Editing a nanobody against an Algimonas HPt domain-containing protein

The target is an HPt domain-containing protein from Algimonas: MSERQIDFDHLNKYVGGDVALTREIFGLFVHQTEMWGRGLDPASDDDVWESVTHSLKGSAKAVGAVNLATLCEAAEALVGDKRRMGARDVAVQNIEFAIEQIRTEIQRWEHAQSLKDLRGE

The starting nanobody, numbered sequentially along its chain: QVQLQESGGGLVQAGGSLRLSCAGSGRTDSILLNAWFRQAPGKEREFVSSIIVDDGSTVYRDSVKGRFTIARDNAANAVYLQMNSLKPEDTAVYYCAALLGEDFRFYWGQGTQVTVSS

Predicted structure:
Amino acid sequence: MSERQIDFDHLNKYVGGDVALTREIFGLFVHQTEMWGRGLDPASDDDVWESVTHSLKGSAKAVGAVNLATLCEAAEALVGDKRRMGARDVAVQNIEFAIEQIRTEIQRWEHAQSLKDLRGE
Amino acid sequence: QVQLQESGGGLVQAGGSLRLSCAGSGRTDSILLNAWFRQAPGKEREFVSSIIVDDGSTVYRDSVKGRFTIARDNAANAVYLQMNSLKPEDTAVYYCAALLGEDFRFYWGQGTQVTVSS
């Protein structure tokens, strides 16, 4: 059984199962993670690193992406004395992979909606 | 944090029109999307319409397409819902909502009652 990255029960509290609004929310999520992902740089000053990882954590929580939120929270702590050589590089790799898993799940959802359209909508 | 305030609700006869307004204040620079929801007594809250701040694209619930129009005044941080050809089924409390990019959460106004009589 595949591990789900998106918590649709959580998301449906906002969208009420509306397909068009769900599509808009997913589009906004993809855009936000592309924008903040460009700023996800291990060499960043602590303030920038914290801001970017905090914003990605927020985006993850909004769609119930618990794995991504956990990774972003752990990454957010990699500042000051806890900024170990190589730790941010690993965090970036893990966060980028988790985002791609979510994007794949969104694409599967889009495909399912397109099949419904072809059958009679 | 953003605060939203609806106005423009009221009693109207079937076939009539109303225009709802939603004024936003606070950290409105981070709003990604504005929306209208509605909730009739004993029913779940349902989506009505939305508009994306950056490009103005709109979405409508099927049952209101062609009758309702959402618009946003970016300078005033205000959102409007023009409701034409109203039906008794449109009777509900209408809520203005904003999705903020900084925490990716919906923020809601207090709601305004719309009542459509036969």

Every structure and binding effect described here, however plausible, is computed rather than measured.

Q: In the starting design, our first reference, CDR1 residue L32 rests against target L28 and Q32. What does L32->Q do?

A: The candidate is predicted to bind more weakly, with no reliable pose. A polar amide probably makes a poorer partner for the target's leucine.

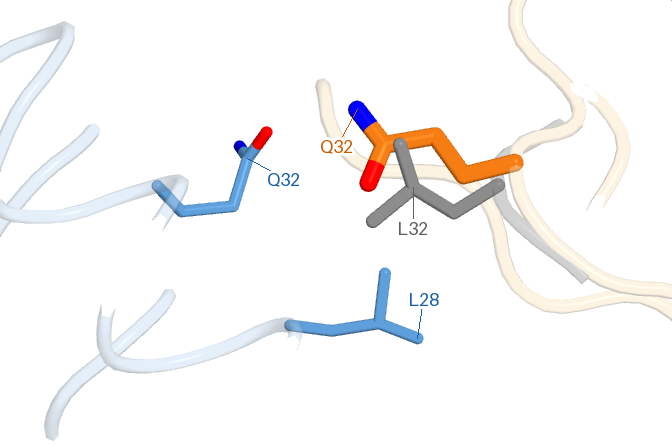
L32->Q overlaid on the reference pose by target L28 and Q32, with the old side chain gray, the new one orange and target residues blue. Only one of the repeated predictions is pictured each time, with dashes for its possible hydrogen bonds; some don't hold up in repeat predictions, and the text doesn't count them.

Q: And if L32->F offers target L28 and Q32 an aromatic ring?

A: This is computed to be unfavorable too, and the binder's placement is uncertain. Hydrophobicity alone seems insufficient, so leucine's size and shape may matter.

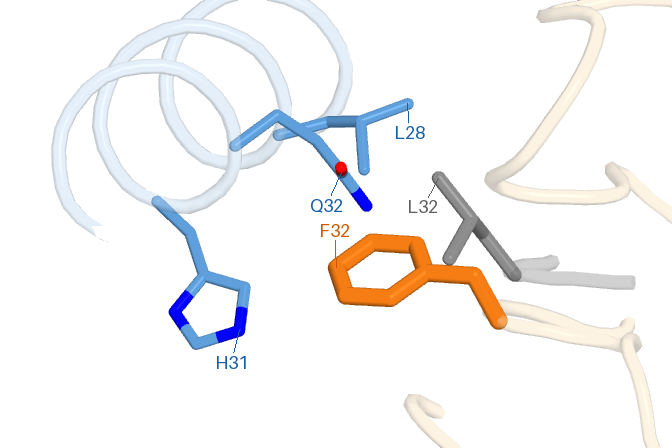
L32->F beside target L28, H31 and Q32.

Q: V59 in CDR2 touches target E24, while F106 in CDR3 lies against target Y14 and I25. What follows from V59->N with F106->L?

A: The pair is predicted to diminish binding and yields no dependable complex. Both edits remove nonpolar surface, and either could be responsible.

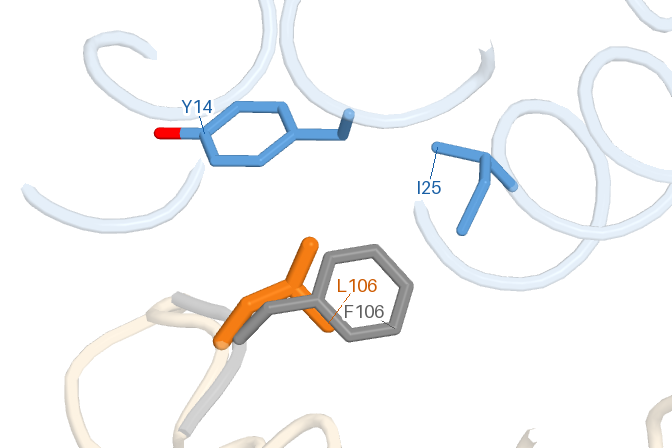
F106->L overlaid on the reference pose by target Y14 and I25.

Q: In CDR2, S50 hydrogen-bonds to target E24, and S57 has no lasting contact. How do S50->F and S57->N fare?

A: They are predicted to be tolerated, but bring no gain and are not kept. Binder F50 meets target L21 and E24, N57 stays free, and V59 loses its contact. New packing may roughly offset the lost interactions.

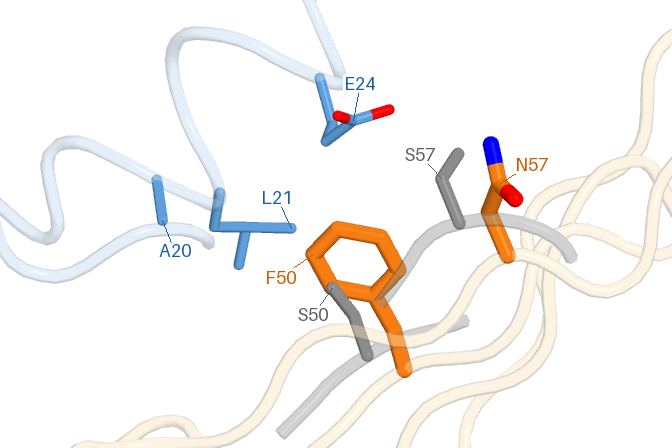
S50->F and S57->N with target A20, L21 and E24.

Q: CDR2 residue I52 also leans on target E24. What about I52->F?

A: Weaker binding is predicted, without a trustworthy pose. A rigid, nonpolar ring may be awkward to fit beside the charged glutamate.

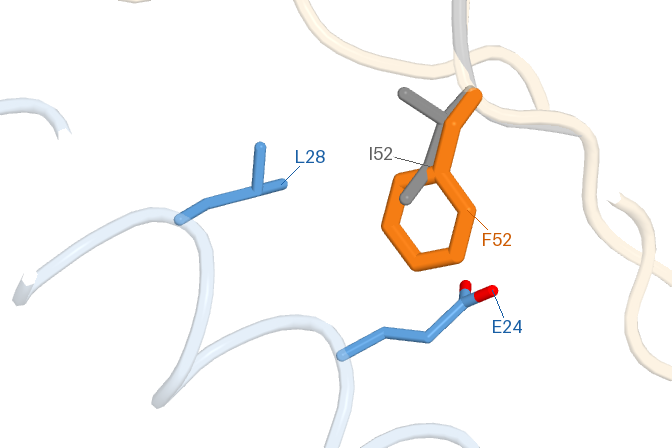
I52->F overlaid on the reference pose by target E24 and L28.

Q: F104 in CDR3 nestles among the target's helical residues I25, L28, F29, S59 and A62. What happens with F104->I?

A: The edit is predicted to be harmful, and its contacts cannot be assigned. Isoleucine is shorter and branches near the backbone, so it may not reach across this largely hydrophobic patch.

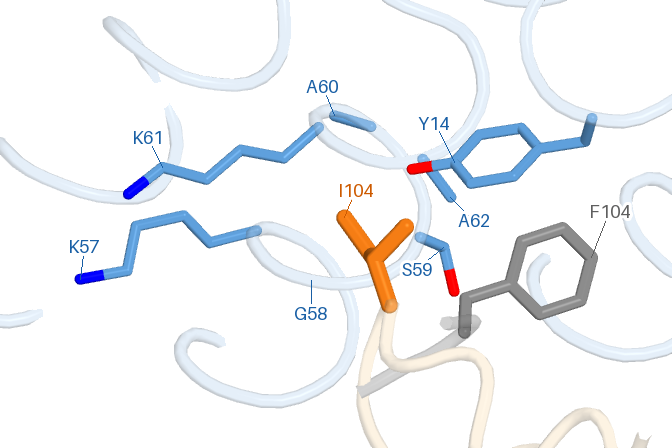
F104->I overlaid on the reference pose near target Y14, S59 and A62.

Q: Binder L99 only grazes target I25 and L28. What if L99->Y accompanies F104->I, which again replaces the ring in that patch?

A: This candidate is also predicted to bind more weakly than the reference. No clear pose emerges, and the tyrosine's own effect cannot be separated out.

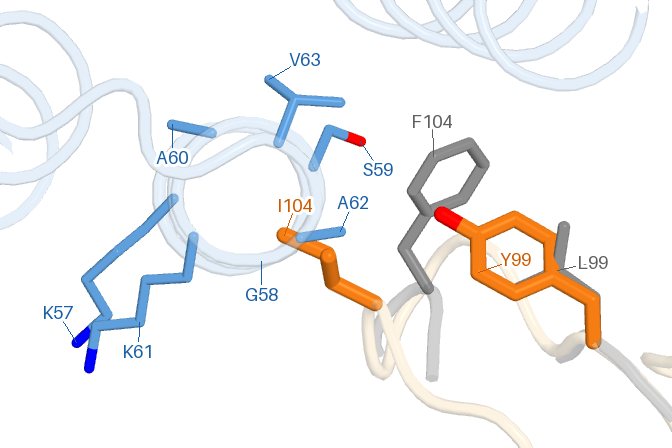
L99->Y and F104->I overlaid on the reference pose near target G58, S59 and A62.

Q: Suppose F104->L puts leucine in the same patch, while S57->G strips an unengaged binder side chain. What then?

A: The combination is computed to be unfavorable, leaving the docking unresolved. Leucine may lack the ring's reach, or glycine may loosen CDR2.

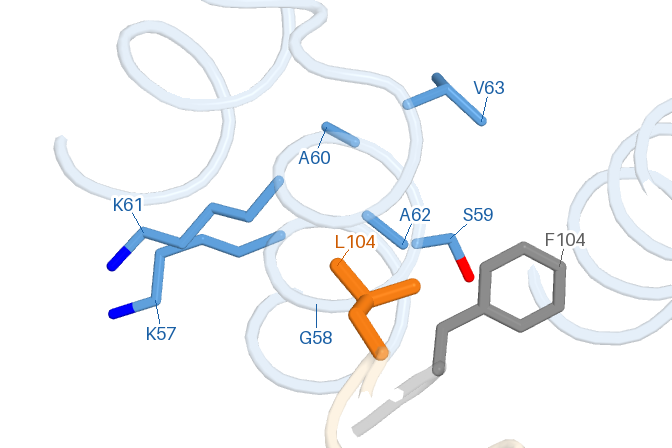
F104->L overlaid on the reference pose near target G58, S59 and A62.

Q: What comes of F104->G, which removes the side chain touching target I25, L28, F29, S59 and A62?

A: It is predicted to be damaging, with no convincing pose. Glycine presumably leaves the patch uncovered and makes CDR3 more mobile.

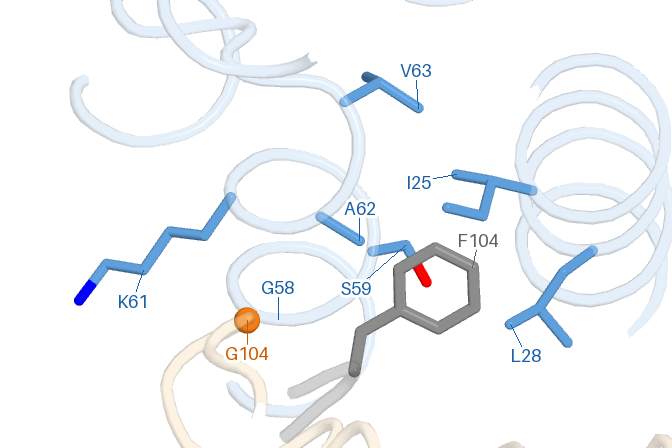
F104->G near target I25, L28, S59 and A62.

Q: Binder S57 has no stable partner on the target. How does S57->Y alone turn out?

A: Tyrosine is predicted to diminish binding, and the complex is poorly defined. Since serine has no steady contact to lose, the contacts do not explain this result.

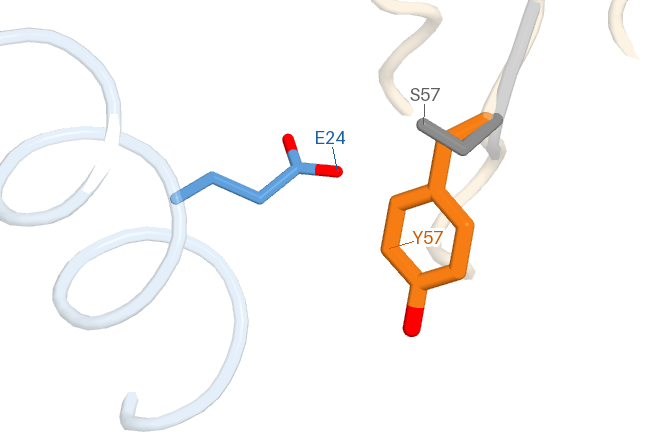
S57->Y overlaid on the reference pose by target E24.

Q: Binder I52 touches target E24, whereas E102 in CDR3 makes no consistent contact. What do I52->N and E102->Q do together?

A: The candidate is predicted to bind more tightly and becomes the reference. Binder N52 hydrogen-bonds to target E24, and binder Q102 makes a backbone hydrogen bond with target S55, although binder S50 and V59 lose their contacts with E24. An amide plausibly suits the carboxylate better than a hydrocarbon does, and shedding a negative charge may also help. Neither edit can take sole credit.

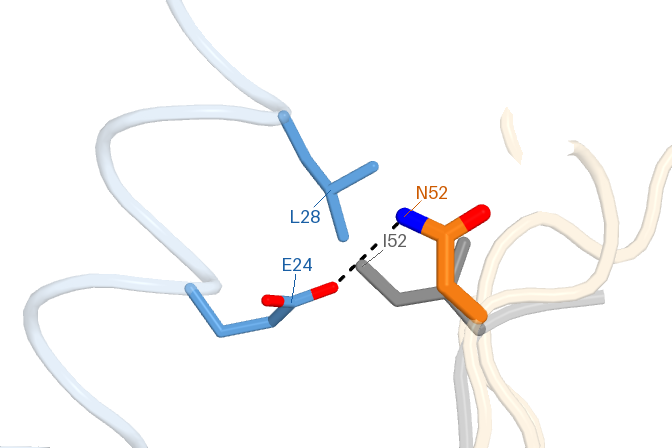
I52->N beside target E24 and L28.

Q: In this reference, binder V59 sits against target A20. What is the effect of V59->I?

A: It is computed to be favorable and is carried forward. Binder I59 keeps target A20 and also reaches E24, suggesting that the extra carbon fills a small gap along the helix.

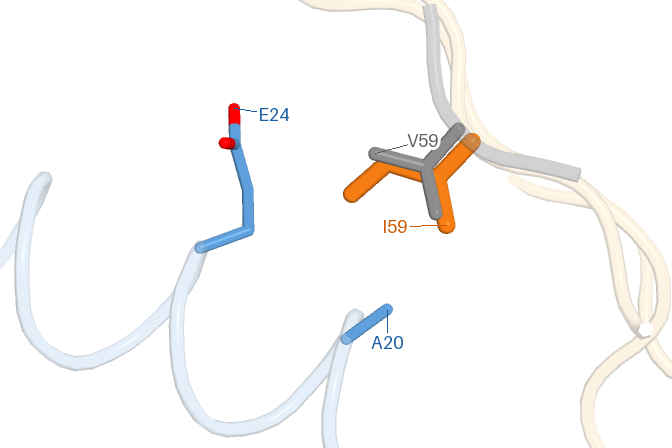
V59->I beside target A20 and E24.

Q: L33 in CDR1 now contacts target E24, and G101 in CDR3 has a backbone hydrogen bond with target Q32. What about L33->I with G101->P?

A: Much weaker binding is predicted, and no credible pose is found. Proline restricts the backbone and lacks an amide hydrogen, which could disrupt that bond, though the altered branching at binder position 33 may contribute.

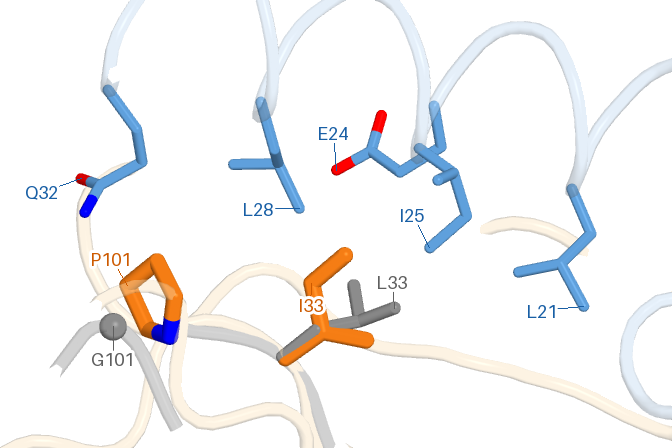
L33->I and G101->P overlaid on the reference pose near target E24, L28 and Q32.

Q: Binder F104 currently touches target I25, L28, F29, Q32, S59 and A62. What does adding a hydroxyl through F104->Y do?

A: This is predicted to be severely damaging, leaving the binding geometry in doubt. The hydroxyl may crowd the patch, or be buried without a partner to replace water.

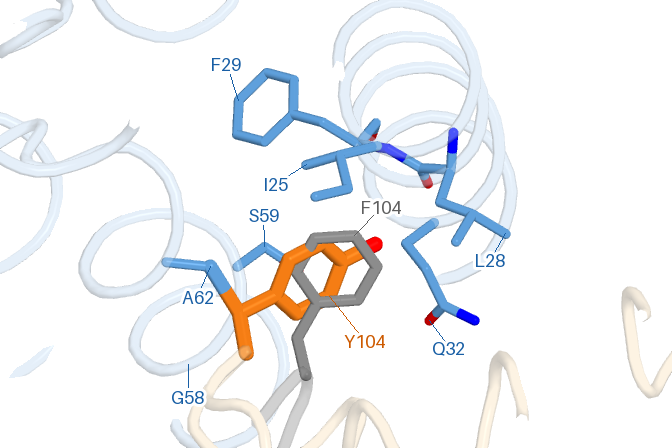
F104->Y among target I25, L28, F29, Q32, S59 and A62.

Q: Binder S57 still has no steady contact. What does S57->R bring?

A: The edit is predicted to be harmless but no real help, so the reference stands. Binder R57 forms a salt bridge with target E24, whose benefit may be cancelled by the cost of desolvating the charges and fixing a long side chain.

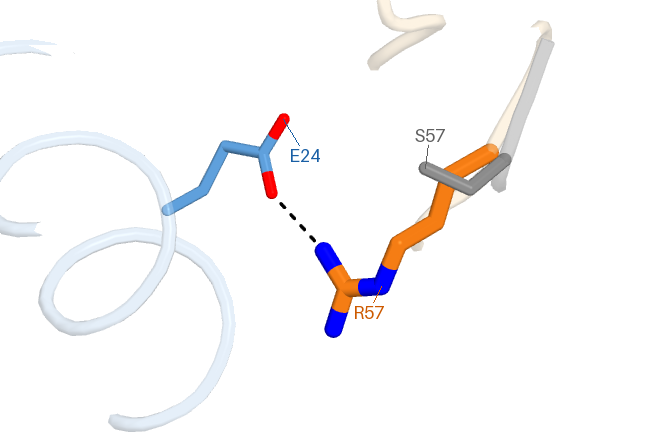
S57->R with target E24.

Q: Binder G101 bonds through the backbone with target Q32, and binder F104 covers the patch around target L28 and F29. How do G101->S and F104->M fare?

A: Together they are predicted to boost binding, and both enter the reference. Binder S101 retains the backbone bond and adds a side-chain hydrogen bond to target Q32. Binder M104 keeps the ring's partners except target I25. Long, flexible methionine may fit where the branched side chains cannot, but the gain belongs to the pair.

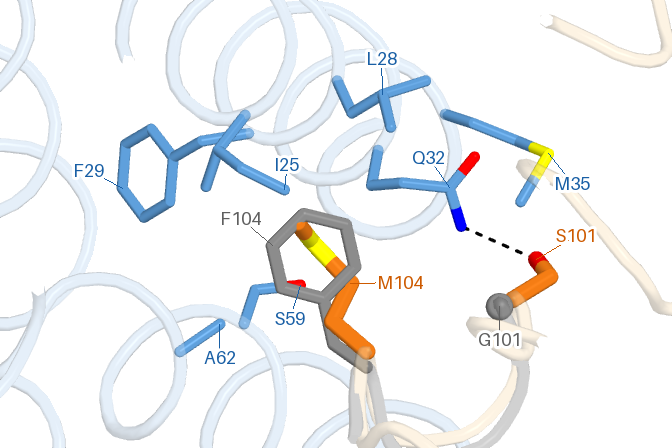
G101->S and F104->M near target L28, F29, Q32, S59 and A62.

Q: With CDR3 changed and binder S57 still unengaged, what does S57->R do now?

A: Predicted binding is again about level, and serine stays. The salt bridge to target E24 reappears, a reminder that an attractive contact need not bring a net gain.

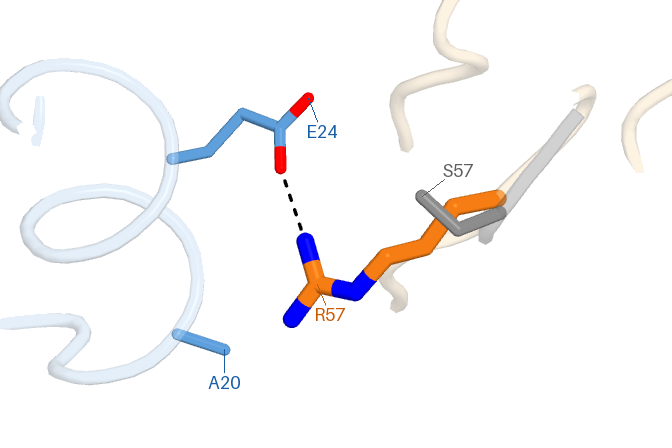
S57->R with target A20 and E24.

Q: Binder S101 holds target Q32 through backbone and side-chain hydrogen bonds. What follows from S101->Y?

A: It is computed to be strongly unfavorable. Binder Y101 meets target W36 but gives up those bonds, and binder M104 loses target F29 and Q32. The bulky ring probably displaces the loop.

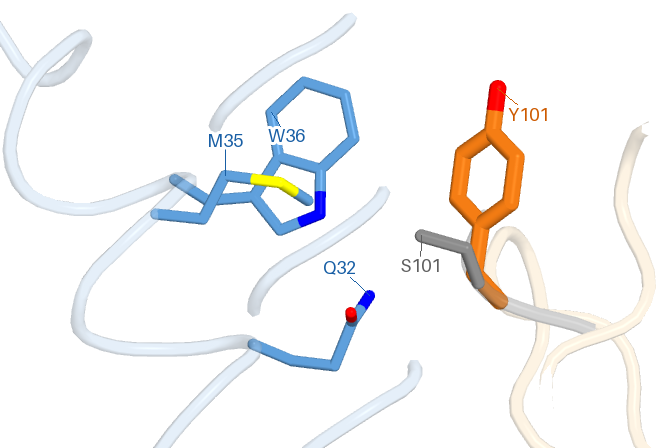
S101->Y near target Q32, M35 and W36.

Q: L99 in CDR3 makes only glancing contact with target I25 and L28. What about L99->M?

A: The edit is predicted to be advantageous and is kept. Binder M99 settles against target I25, probably because its unbranched chain reaches farther. It may cover surface left open when binder F104 gives way to methionine.

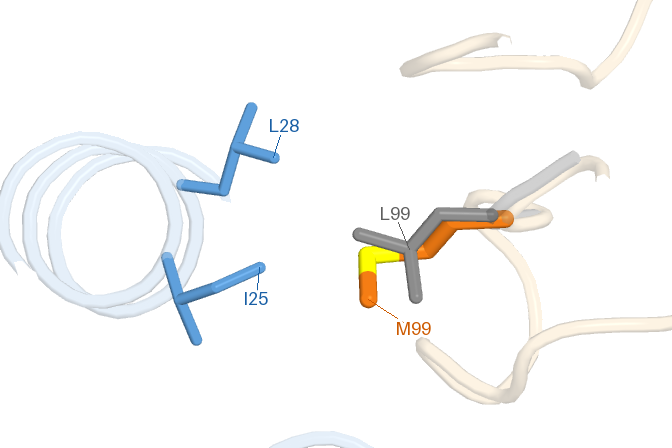
L99->M beside target I25 and L28.

The best design overall carries I52->N, V59->I, L99->M, G101->S, E102->Q and F104->M. Its interface is modelled with confidence, and it is predicted to bind far more tightly than the starting nanobody.

Its sequence is: QVQLQESGGGLVQAGGSLRLSCAGSGRTDSILLNAWFRQAPGKEREFVSSINVDDGSTIYRDSVKGRFTIARDNAANAVYLQMNSLKPEDTAVYYCAAMLSQDMRFYWGQGTQVTVSS

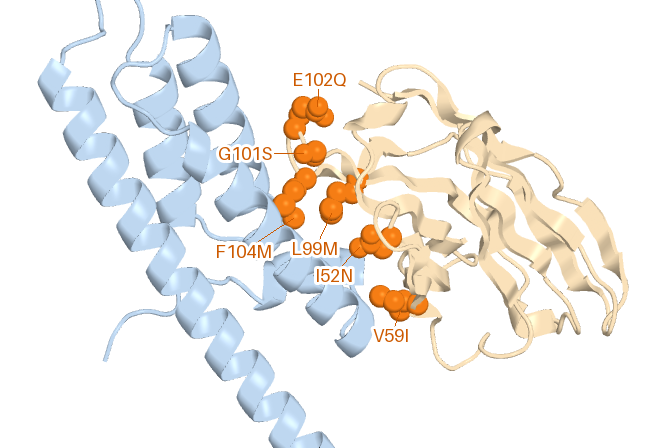
The whole final complex, with the target pale blue, the binder pale orange and side chains that differ from the start as orange spheres.

The predictions favor a binder that covers this target's hydrophobic helical surface with well-fitted nonpolar side chains. In CDR3, that means methionine at 99 against target I25, and a side chain with reach at 104, methionine in the best design, against target L28, F29 and A62. Binder L32 and L33 cover target L28, binder F37 and F106 meet target Y14, and binder F47 rests on target D18 and L21, although the framework phenylalanines are untested.

Around that core, the favored design uses compact polar residues: binder N52 bonds to target E24, binder S101 to target Q32 and, through the backbone, W36, and binder Q102 through the backbone to target S55. Each arrives in a paired edit, so its individual worth is less certain than that of isoleucine at binder position 59, which spans target A20 and E24.

On the binder, the predictions argue against glutamine or phenylalanine at 32, the aromatic rings tried at 52, 57 and 101, and shorter side chains or tyrosine at 104. Proline at 101 is suspect as well, while a salt bridge from position 57 offers no computed advantage.